Redesigning a minibinder against a Suillus plorans protein

The target was the DUF6532 domain-containing protein from Suillus plorans.

Target sequence: MVASLADMRRALKVHALNTVPLGYSLRLPLFSLLDEAAHKRDTIQTLLDGGRYLHLYEQTVDDVDIERLLENEVLVNMVIDVLIGGWDANLEGPMDRVFASCGAAIYCVLYAHRTGRFTDVSVNSATFDDAYQDIMAIVRTIRASDVLSARFDGVQQQVGLRVANH

Starting minibinder: MKITKEIASKLKEMVETGEIDAEKFSRVQKKWILAHVVKAAMEEKDPIFLETAEALAKEFGLERVFEAFKKKYS

This is the structural model for those sequences.
């Protein structure tokens, strides 16, 4: 069991450090020919803009992306891993806060890579807290809409099934 | 990042030989590569850039994205 909030944040960050680069395609297969650092900077800029790293985007026949809030695969998979591992012991209340904490850890790791080089970011910081609050604002917006709230409940139900069946 | 004529030529060759394979790239990676080649094609007169962009768009299945990028960078 994670003994404190700070210990939980560090555990979340370590998990994100290991999963974010692959999960968001930050590496580039043709790095000997193309500028991998530029690719990484551009990709992270896009992901951070408007919180795109949190959501899942599906292309329609008209090439317009459908935005599915808080359904990004890196985020959802991290929530599942946190719940399997019991790391949420210090998070009171619904799975909503688990999503926000995982998203904040992911944000910190993306932020650490944003220049194309890794520069560590402390999880003690306003950076984690600001990201967490921004994500909780998204959650509150979702919960104010019957349609979006039902969709998010469905996402959480699927997460619960995957945790139960691991 | 600036795509040179040499890089564009190599990319086109790699598409033609199958060394660039759509299954090895995420959509994010595909769009990033294509965007930079299209931007070069809109800035430069040498036909290799546009030819390479077209080959990449076909291999990646991004023909509609290619048209959007041409408009964006024109």
């Amino acid at each position: 069991m994670v003994a404190s909030l700070a210990d939980m944040r560090r555990a979340l960050k370590v998990h994100a450090l290991n999963t974010v680069p692959l999960g968001y395609s930050l590496r580039l297969p043709l790095f000997s020919l193309l500028d991998e650092a530029a690719h990484k900077r551009d990709t992270i800029q896009t992901l951070l803009d408007g919180g795109r790293y949190l959501h899942l985007y599906e292309q329609t026949v008209d090439d317009v992306d459908i935005e599915r809030l808080l359904e990004n695969e890196v985020l959802v998979n991290m929530v599942i891993d946190v719940l399997i591992g019991g790391w949420d012991a210090n998070l009171e209340g619904p799975m909503d806060r688990v999503f926000a904490s995982c998203g904040a850890a992911i944000y910190c790791v993306l932020y650490a890579h944003r220049t194309g080089r890794f520069t560590d970011v402390s999880v003690n910081s306003a950076t984690f807290d600001d990201a967490y609050q921004d994500i909780m604002a998204i959650v509150r917006t979702i919960r104010a809409s019957d349609v979006l709230s039902a969709r998010f409940d469905g996402v959480q139900q699927q997460v619960g099934l995957r945790v139960a069946n691991h | 990042m600036k795509i040179t004529k040499e890089i564009a030529s190599k990319l086109k060759e790699m598409v033609e030989t199958g060394e660039i394979d759509a299954e090895k790239f995420s959509r994010v990676q595909k769009k990033w590569i294509l965007a930079h080649v299209v931007k070069a094609a809109m800035e430069e007169k040498d036909p290799i850039f546009l030819e390479t962009a077209e080959a990449l768009a076909k291999e990646f299945g991004l023909e509609r994205v290619f048209e959007a990028f041409k408009k964006k960078y024109s």

All structures and effects on binding described here were computed, and none has been tested experimentally.

The first design combined L11K and Q29R. Binder Leu11 had rested against target Leu33, while Gln29 lay against the target's Ser25, Leu28 and Pro29 and hydrogen-bonded to its Arg27 backbone. The pair was predicted to bind far more weakly than the start, and no reliable pose emerged. Placing a charge against a leucine may have been costly, though either substitution could have been responsible.

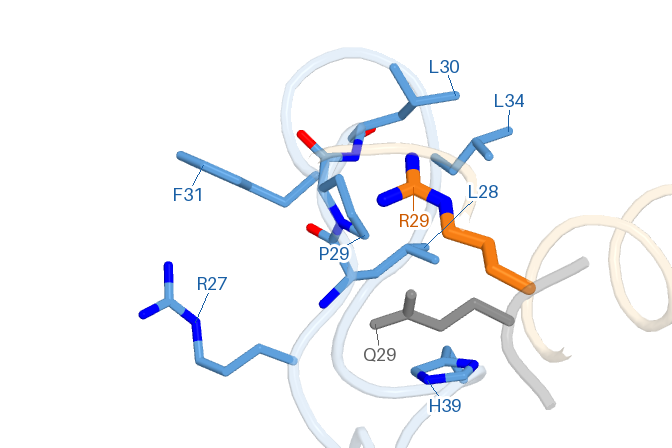
Q29R laid onto the earlier pose near target Arg27, Leu28 and His39, with the old side chain gray, the new one orange and target residues blue. In every panel, a dashed line is a polar contact in that particular model; a bond that most other predictions lack is treated as absent in the text.

Next came M14L, K39E and R64K. Met14 had grazed target Leu30 and Leu33, Lys39 had no consistent partner, and Arg64 formed a salt bridge with target Asp63. Predicted affinity was essentially unchanged, and the starting sequence remained the current lead. Leu14 made the same faint contacts, Glu39 found none, and Lys64 paired with target Asp62, apparently an even trade between neighboring carboxylates.

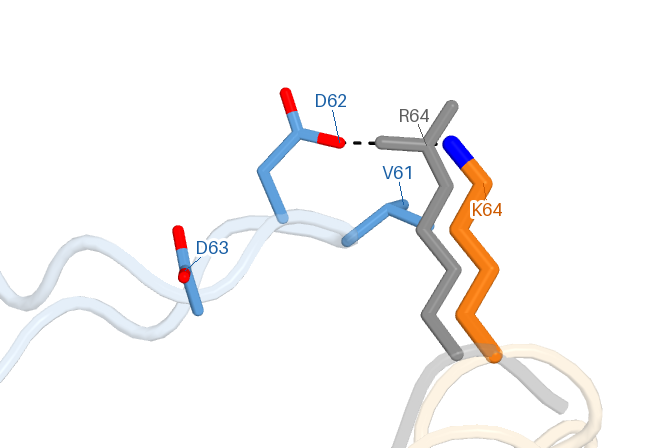
R64K beside target Val61, Asp62 and Asp63.

The third design made two loop substitutions, I3L and F25Y. Ile3 had brushed target Leu34, and Phe25 sat against target Pro29 and Leu30. The calculation disfavored this design and could not place it with confidence. Tyrosine's hydroxyl may have suited those nonpolar neighbors poorly, but its effect could not be separated from that of Leu3.

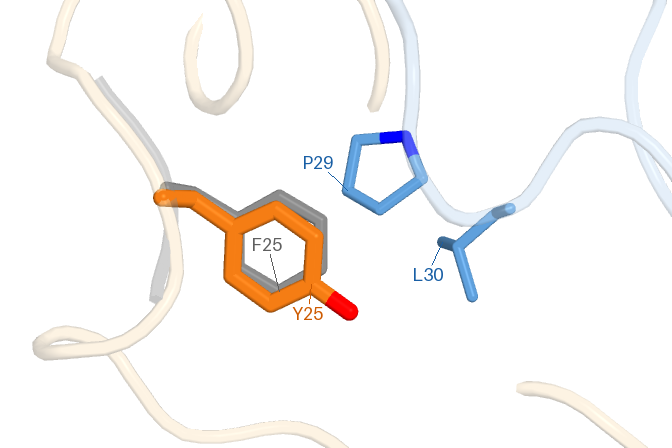
F25Y beside target Pro29 and Leu30.

K10L, L11I and Q29A followed, changing two residues that touched target Leu33 and the glutamine bonded to the target's Arg27 backbone. This design was inferior by the score, with an uncertain pose. Alanine has no side-chain group for hydrogen bonding, which offered one explanation; altered packing around Leu33 offered another.

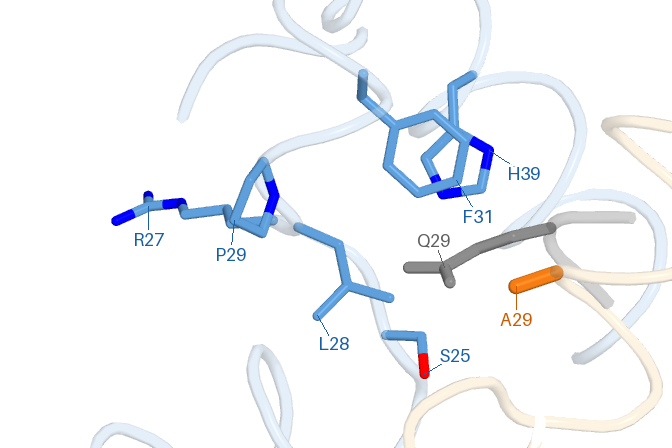
Q29A near target Ser25, Arg27, Leu28 and Pro29.

The fifth design brought together K24G, Q29N and R64K. Lys24 had only skimmed target Pro29, Gln29 lay along the target loop from Ser25 to Pro29, and Arg64 paired with target Asp63. It was predicted to bind more tightly and became the current lead. Asn29 kept the Arg27 backbone bond and Leu28 contact while adding a hydrogen bond to target His39. Gly24 stayed peripheral, and Lys64 bonded to the target's Val61 backbone. The shorter amide plausibly helped by linking the target's loop and helix, although this design did not isolate it.

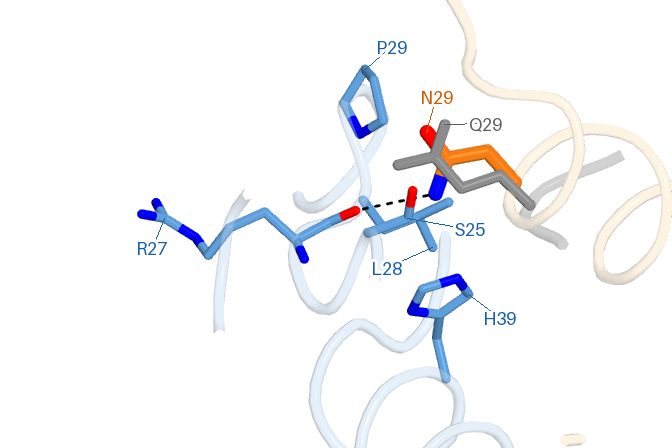
Q29N among target Arg27, Leu28 and His39.

I3A and W32F were then applied to the new lead. Ile3 had scarcely reached target Leu34, whereas Trp32 nestled among the target's Leu28, Ala38, His39 and Asp42, hydrogen-bonding to the last. Predicted affinity was much lower, and the pose was unreliable. Phenylalanine is smaller than tryptophan and lacks its ring NH, making it the likelier cause, though Ala3 could have contributed.

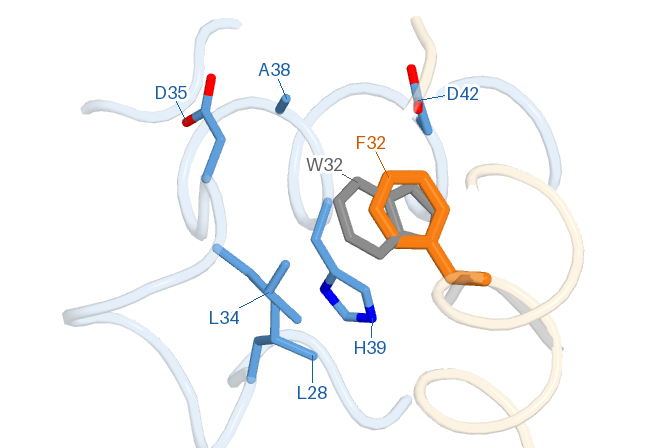
W32F laid onto the earlier pose near target Leu28, Ala38, His39 and Asp42.

The seventh design introduced F25W, V28H and I33W. Phe25 had contacted target Pro29 and Leu30, Val28 target Ser25, and Ile33 target Leu28 and Leu34. The calculation strongly disfavored the combination and found no dependable binding arrangement. Enlarging three nearby side chains at once may have crowded the target's loop.

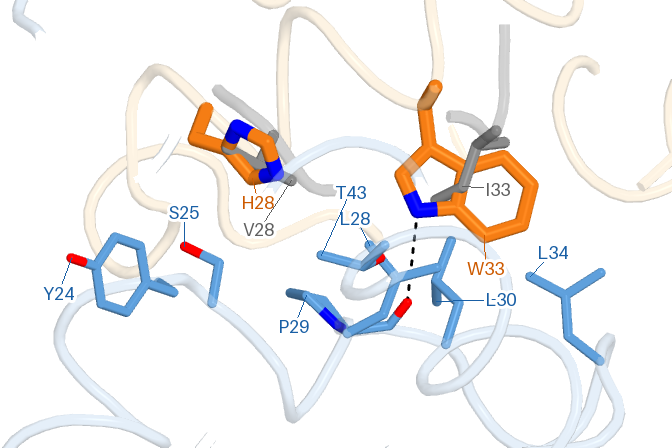
I33W and V28H near target Ser25, Leu28, Leu34 and Thr43.

L11Q was tried alone, replacing the first-helix leucine that lay against target Leu33. It was predicted to destabilize the complex severely, and no trustworthy pose was found. A polar amide probably could not replace the leucine's hydrophobic packing, either against the target or within the binder. Lysine and isoleucine had also appeared here in disfavored designs, suggesting that shape might matter as well as polarity.

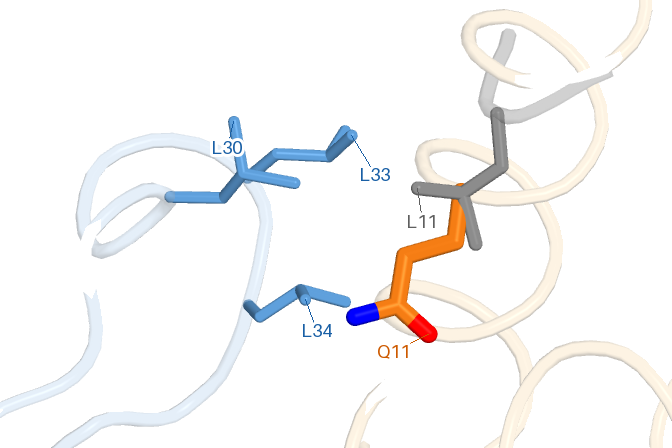
L11Q laid onto the earlier pose near target Leu30, Leu33 and Leu34.

Another single substitution, F25L, replaced the ring resting on target Pro29 and Leu30. Predicted affinity was higher, and this became the current lead. Leu25 retained the Pro29 contact but not Leu30. Elsewhere, binder Ile20 loosened from Leu30 and Trp32 gained target Leu34. The smaller hydrophobic side chain may have let the binder settle more comfortably, consistent with the earlier tyrosine and tryptophan designs.

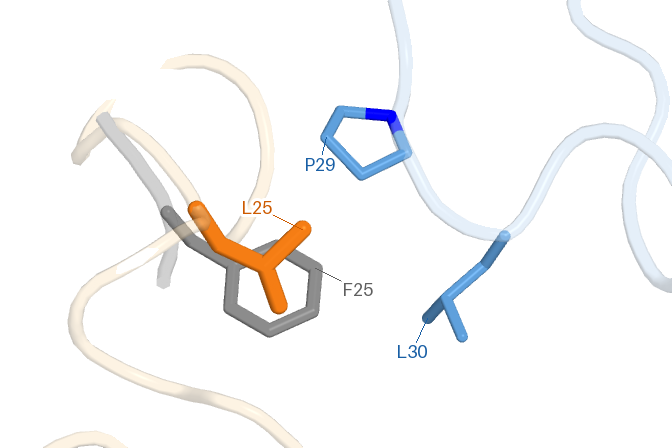
F25L beside target Pro29 and Leu30.

The tenth design combined I20V, R27Y and H36P, at residues that had lightly touched the target's Leu30, Gln59 and Asp42, respectively. It was far inferior by the score. Val20 just reached target Phe31, Tyr27 and Pro36 had no lasting partners, and binder Met1 lost target Asp35. These small shifts hardly explained the outcome. Proline may instead have distorted the third helix, which carried Asn29 and Trp32.

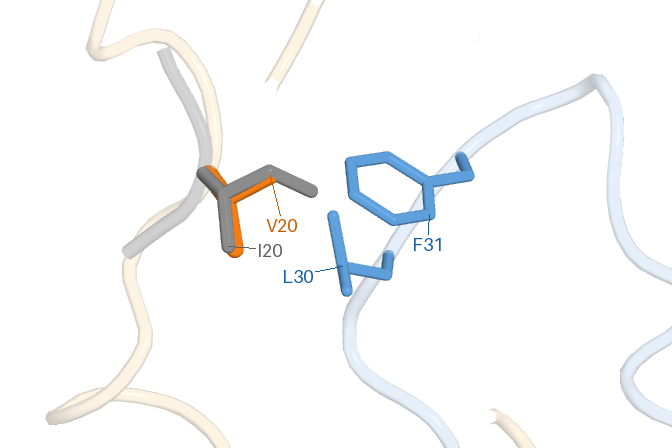
I20V near target Leu30 and Phe31.

W32Y came next, on its own. Trp32 had by then been in contact with the target's Leu28, Leu34, Ala38, His39 and Asp42. The design was predicted to bind much more weakly. Tyr32 still hydrogen-bonded to Asp42 and added a bond to the His39 backbone, but it lost Leu28, Leu34 and Ala38. Polar bonds apparently could not compensate for tryptophan's broad nonpolar surface, which phenylalanine had also lacked.

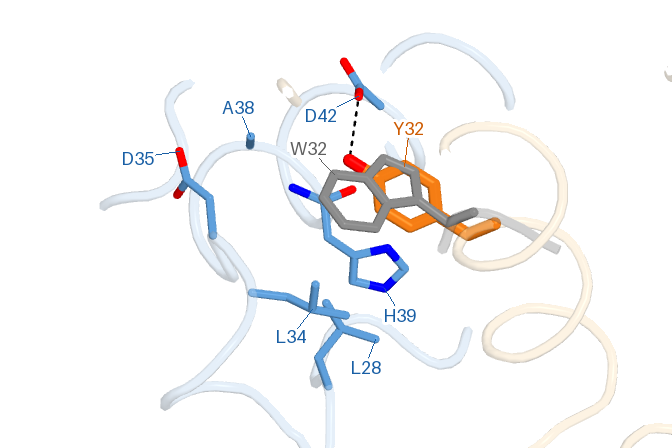
W32Y among target Leu28, Leu34, Ala38, His39 and Asp42.

The twelfth design paired H36N with V65R. His36 had been at the fringe of target Asp42, and Val65 had no regular target contact. The calculation favored it, making it the current lead. Arg65 hydrogen-bonded to Gln59 on a target strand, Asn36 had no stable partner, and binder Ile33 lost target Leu28. Arginine's long polar side chain may have extended the interface usefully, but the credit belonged to the pair.

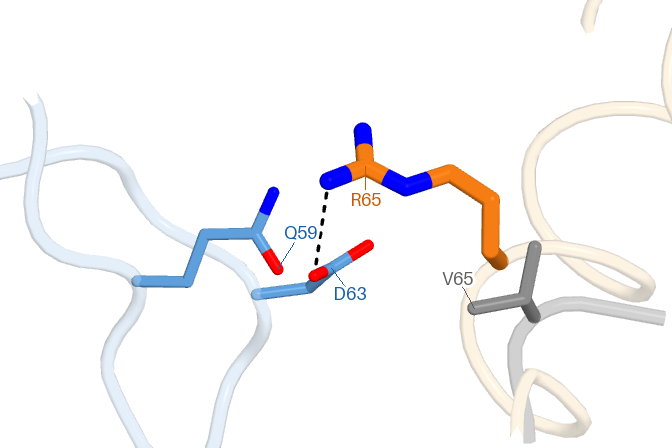
V65R near target Gln59 and Asp63.

I7R, K10R and E23Y followed. Ile7 and Lys10 had leaned on target Leu33, and Glu23 on target Leu30. Predicted affinity was lower, so the lead stood. Both arginines still touched Leu33, with Arg7 also bonding to its backbone, and Tyr23 covered target Pro29 and Leu30. Binder Ile33 regained target Leu28, while Met1 lost target Leu34. The added contacts may have been outweighed by that loss or by placing more charge beside a hydrophobic patch.

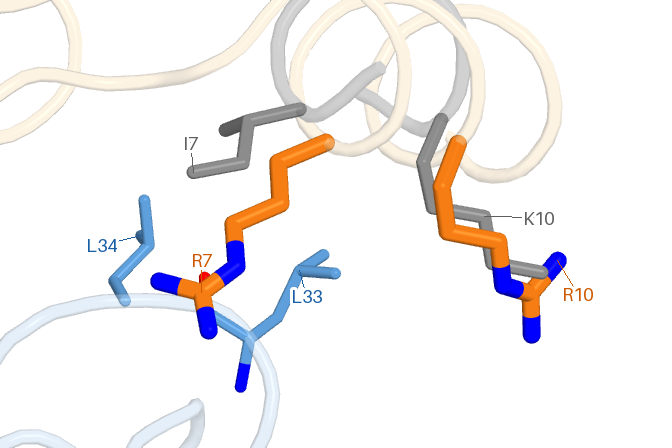
I7R and K10R beside target Leu33 and Leu34.

The fourteenth design contained M1L and V28H. Met1 had lain against target Leu34 and Asp35, and Val28 against target Ser25. These substitutions were predicted to destabilize the complex greatly. Leu1 kept only a slight touch on Asp35. His28 retained Ser25 and hydrogen-bonded to target Thr43, and binder Ile33 again reached target Leu28. Losing methionine's reach or accommodating the bulkier histidine could have been costly; the contacts did not settle which.

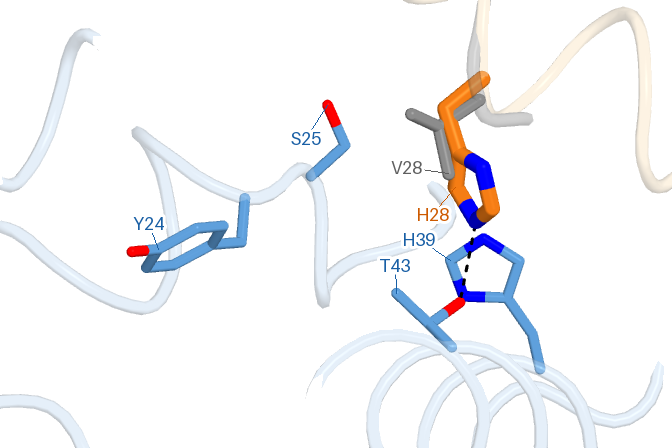
V28H near target Ser25, His39 and Thr43.

N29Q restored the original glutamine in place of the asparagine that touched target Leu28 and bonded to target His39 and the Arg27 backbone. By the score, it was far inferior to the current lead. Gln29 kept the backbone bond and lay against target Ser25 and Leu28, but lost the His39 bond. This single substitution supported asparagine's role in the fifth design: one extra methylene seemed to put the amide out of register.

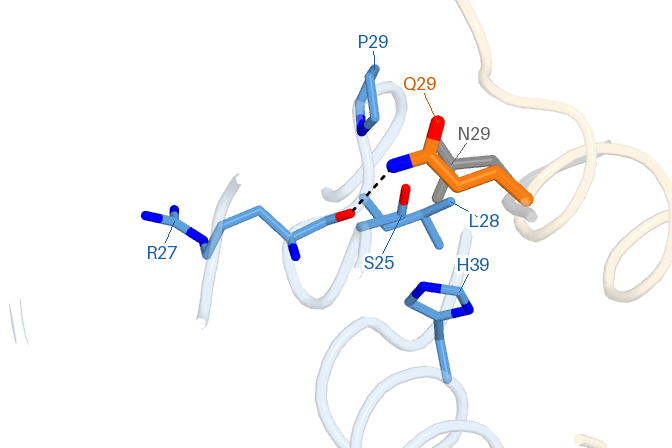
N29Q among target Ser25, Arg27, Leu28 and His39.

N29D and R65N changed the asparagine linking target Arg27 and His39 and the arginine bonded to target Gln59. The resulting design was predicted to bind far more weakly, with no well-defined pose. Aspartate matches asparagine in size but is charged and cannot normally donate a hydrogen bond, while Asn65 may have been too short to reach Gln59. Either could have mattered.

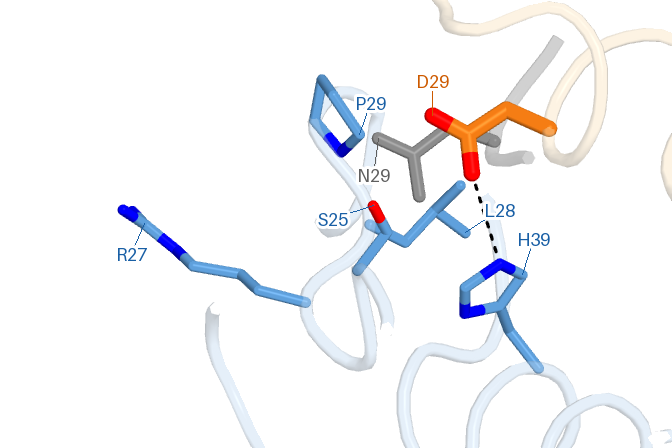
N29D near target Arg27, Leu28 and His39.

The twelfth design was the best overall, carrying K24G, F25L, Q29N, H36N, R64K and V65R. Its predicted affinity was far higher than that of the start, and its interface was modeled with confidence.

Final minibinder: MKITKEIASKLKEMVETGEIDAEGLSRVNKKWILANVVKAAMEEKDPIFLETAEALAKEFGLEKRFEAFKKKYS

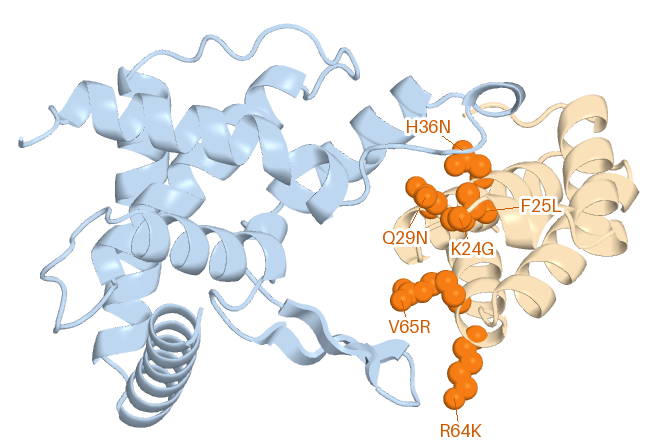
The final complex, with the target pale blue, the binder pale orange and side chains that differ from the start shown as orange spheres.

Against this target, the predictions favored a hydrophobic interface with a few precisely placed hydrogen bonds. Single substitutions gave the clearest guidance. Binder position 32 called for tryptophan, spanning target Leu28, Leu34, Ala38 and His39 while bonding to Asp42. Position 29 suited the short amide of asparagine, linking the target's Arg27 backbone to His39. Leucine was preferred at 11, against target Leu33, and at 25, against target Pro29 and, in the final model, Leu30.

With less certainty, the calculations favored keeping binder Met1 and Ile33 against target Leu34, Ile7 against target Leu33, a compact Val28 beside target Ser25, and Arg65 within reach of target Gln59. They argued against smaller rings at 32, longer or charged side chains at 29, polar residues at 7 or 11, aromatics at 25, and proline in the third helix. Added hydrogen bonds did not rescue designs that gave up hydrophobic packing.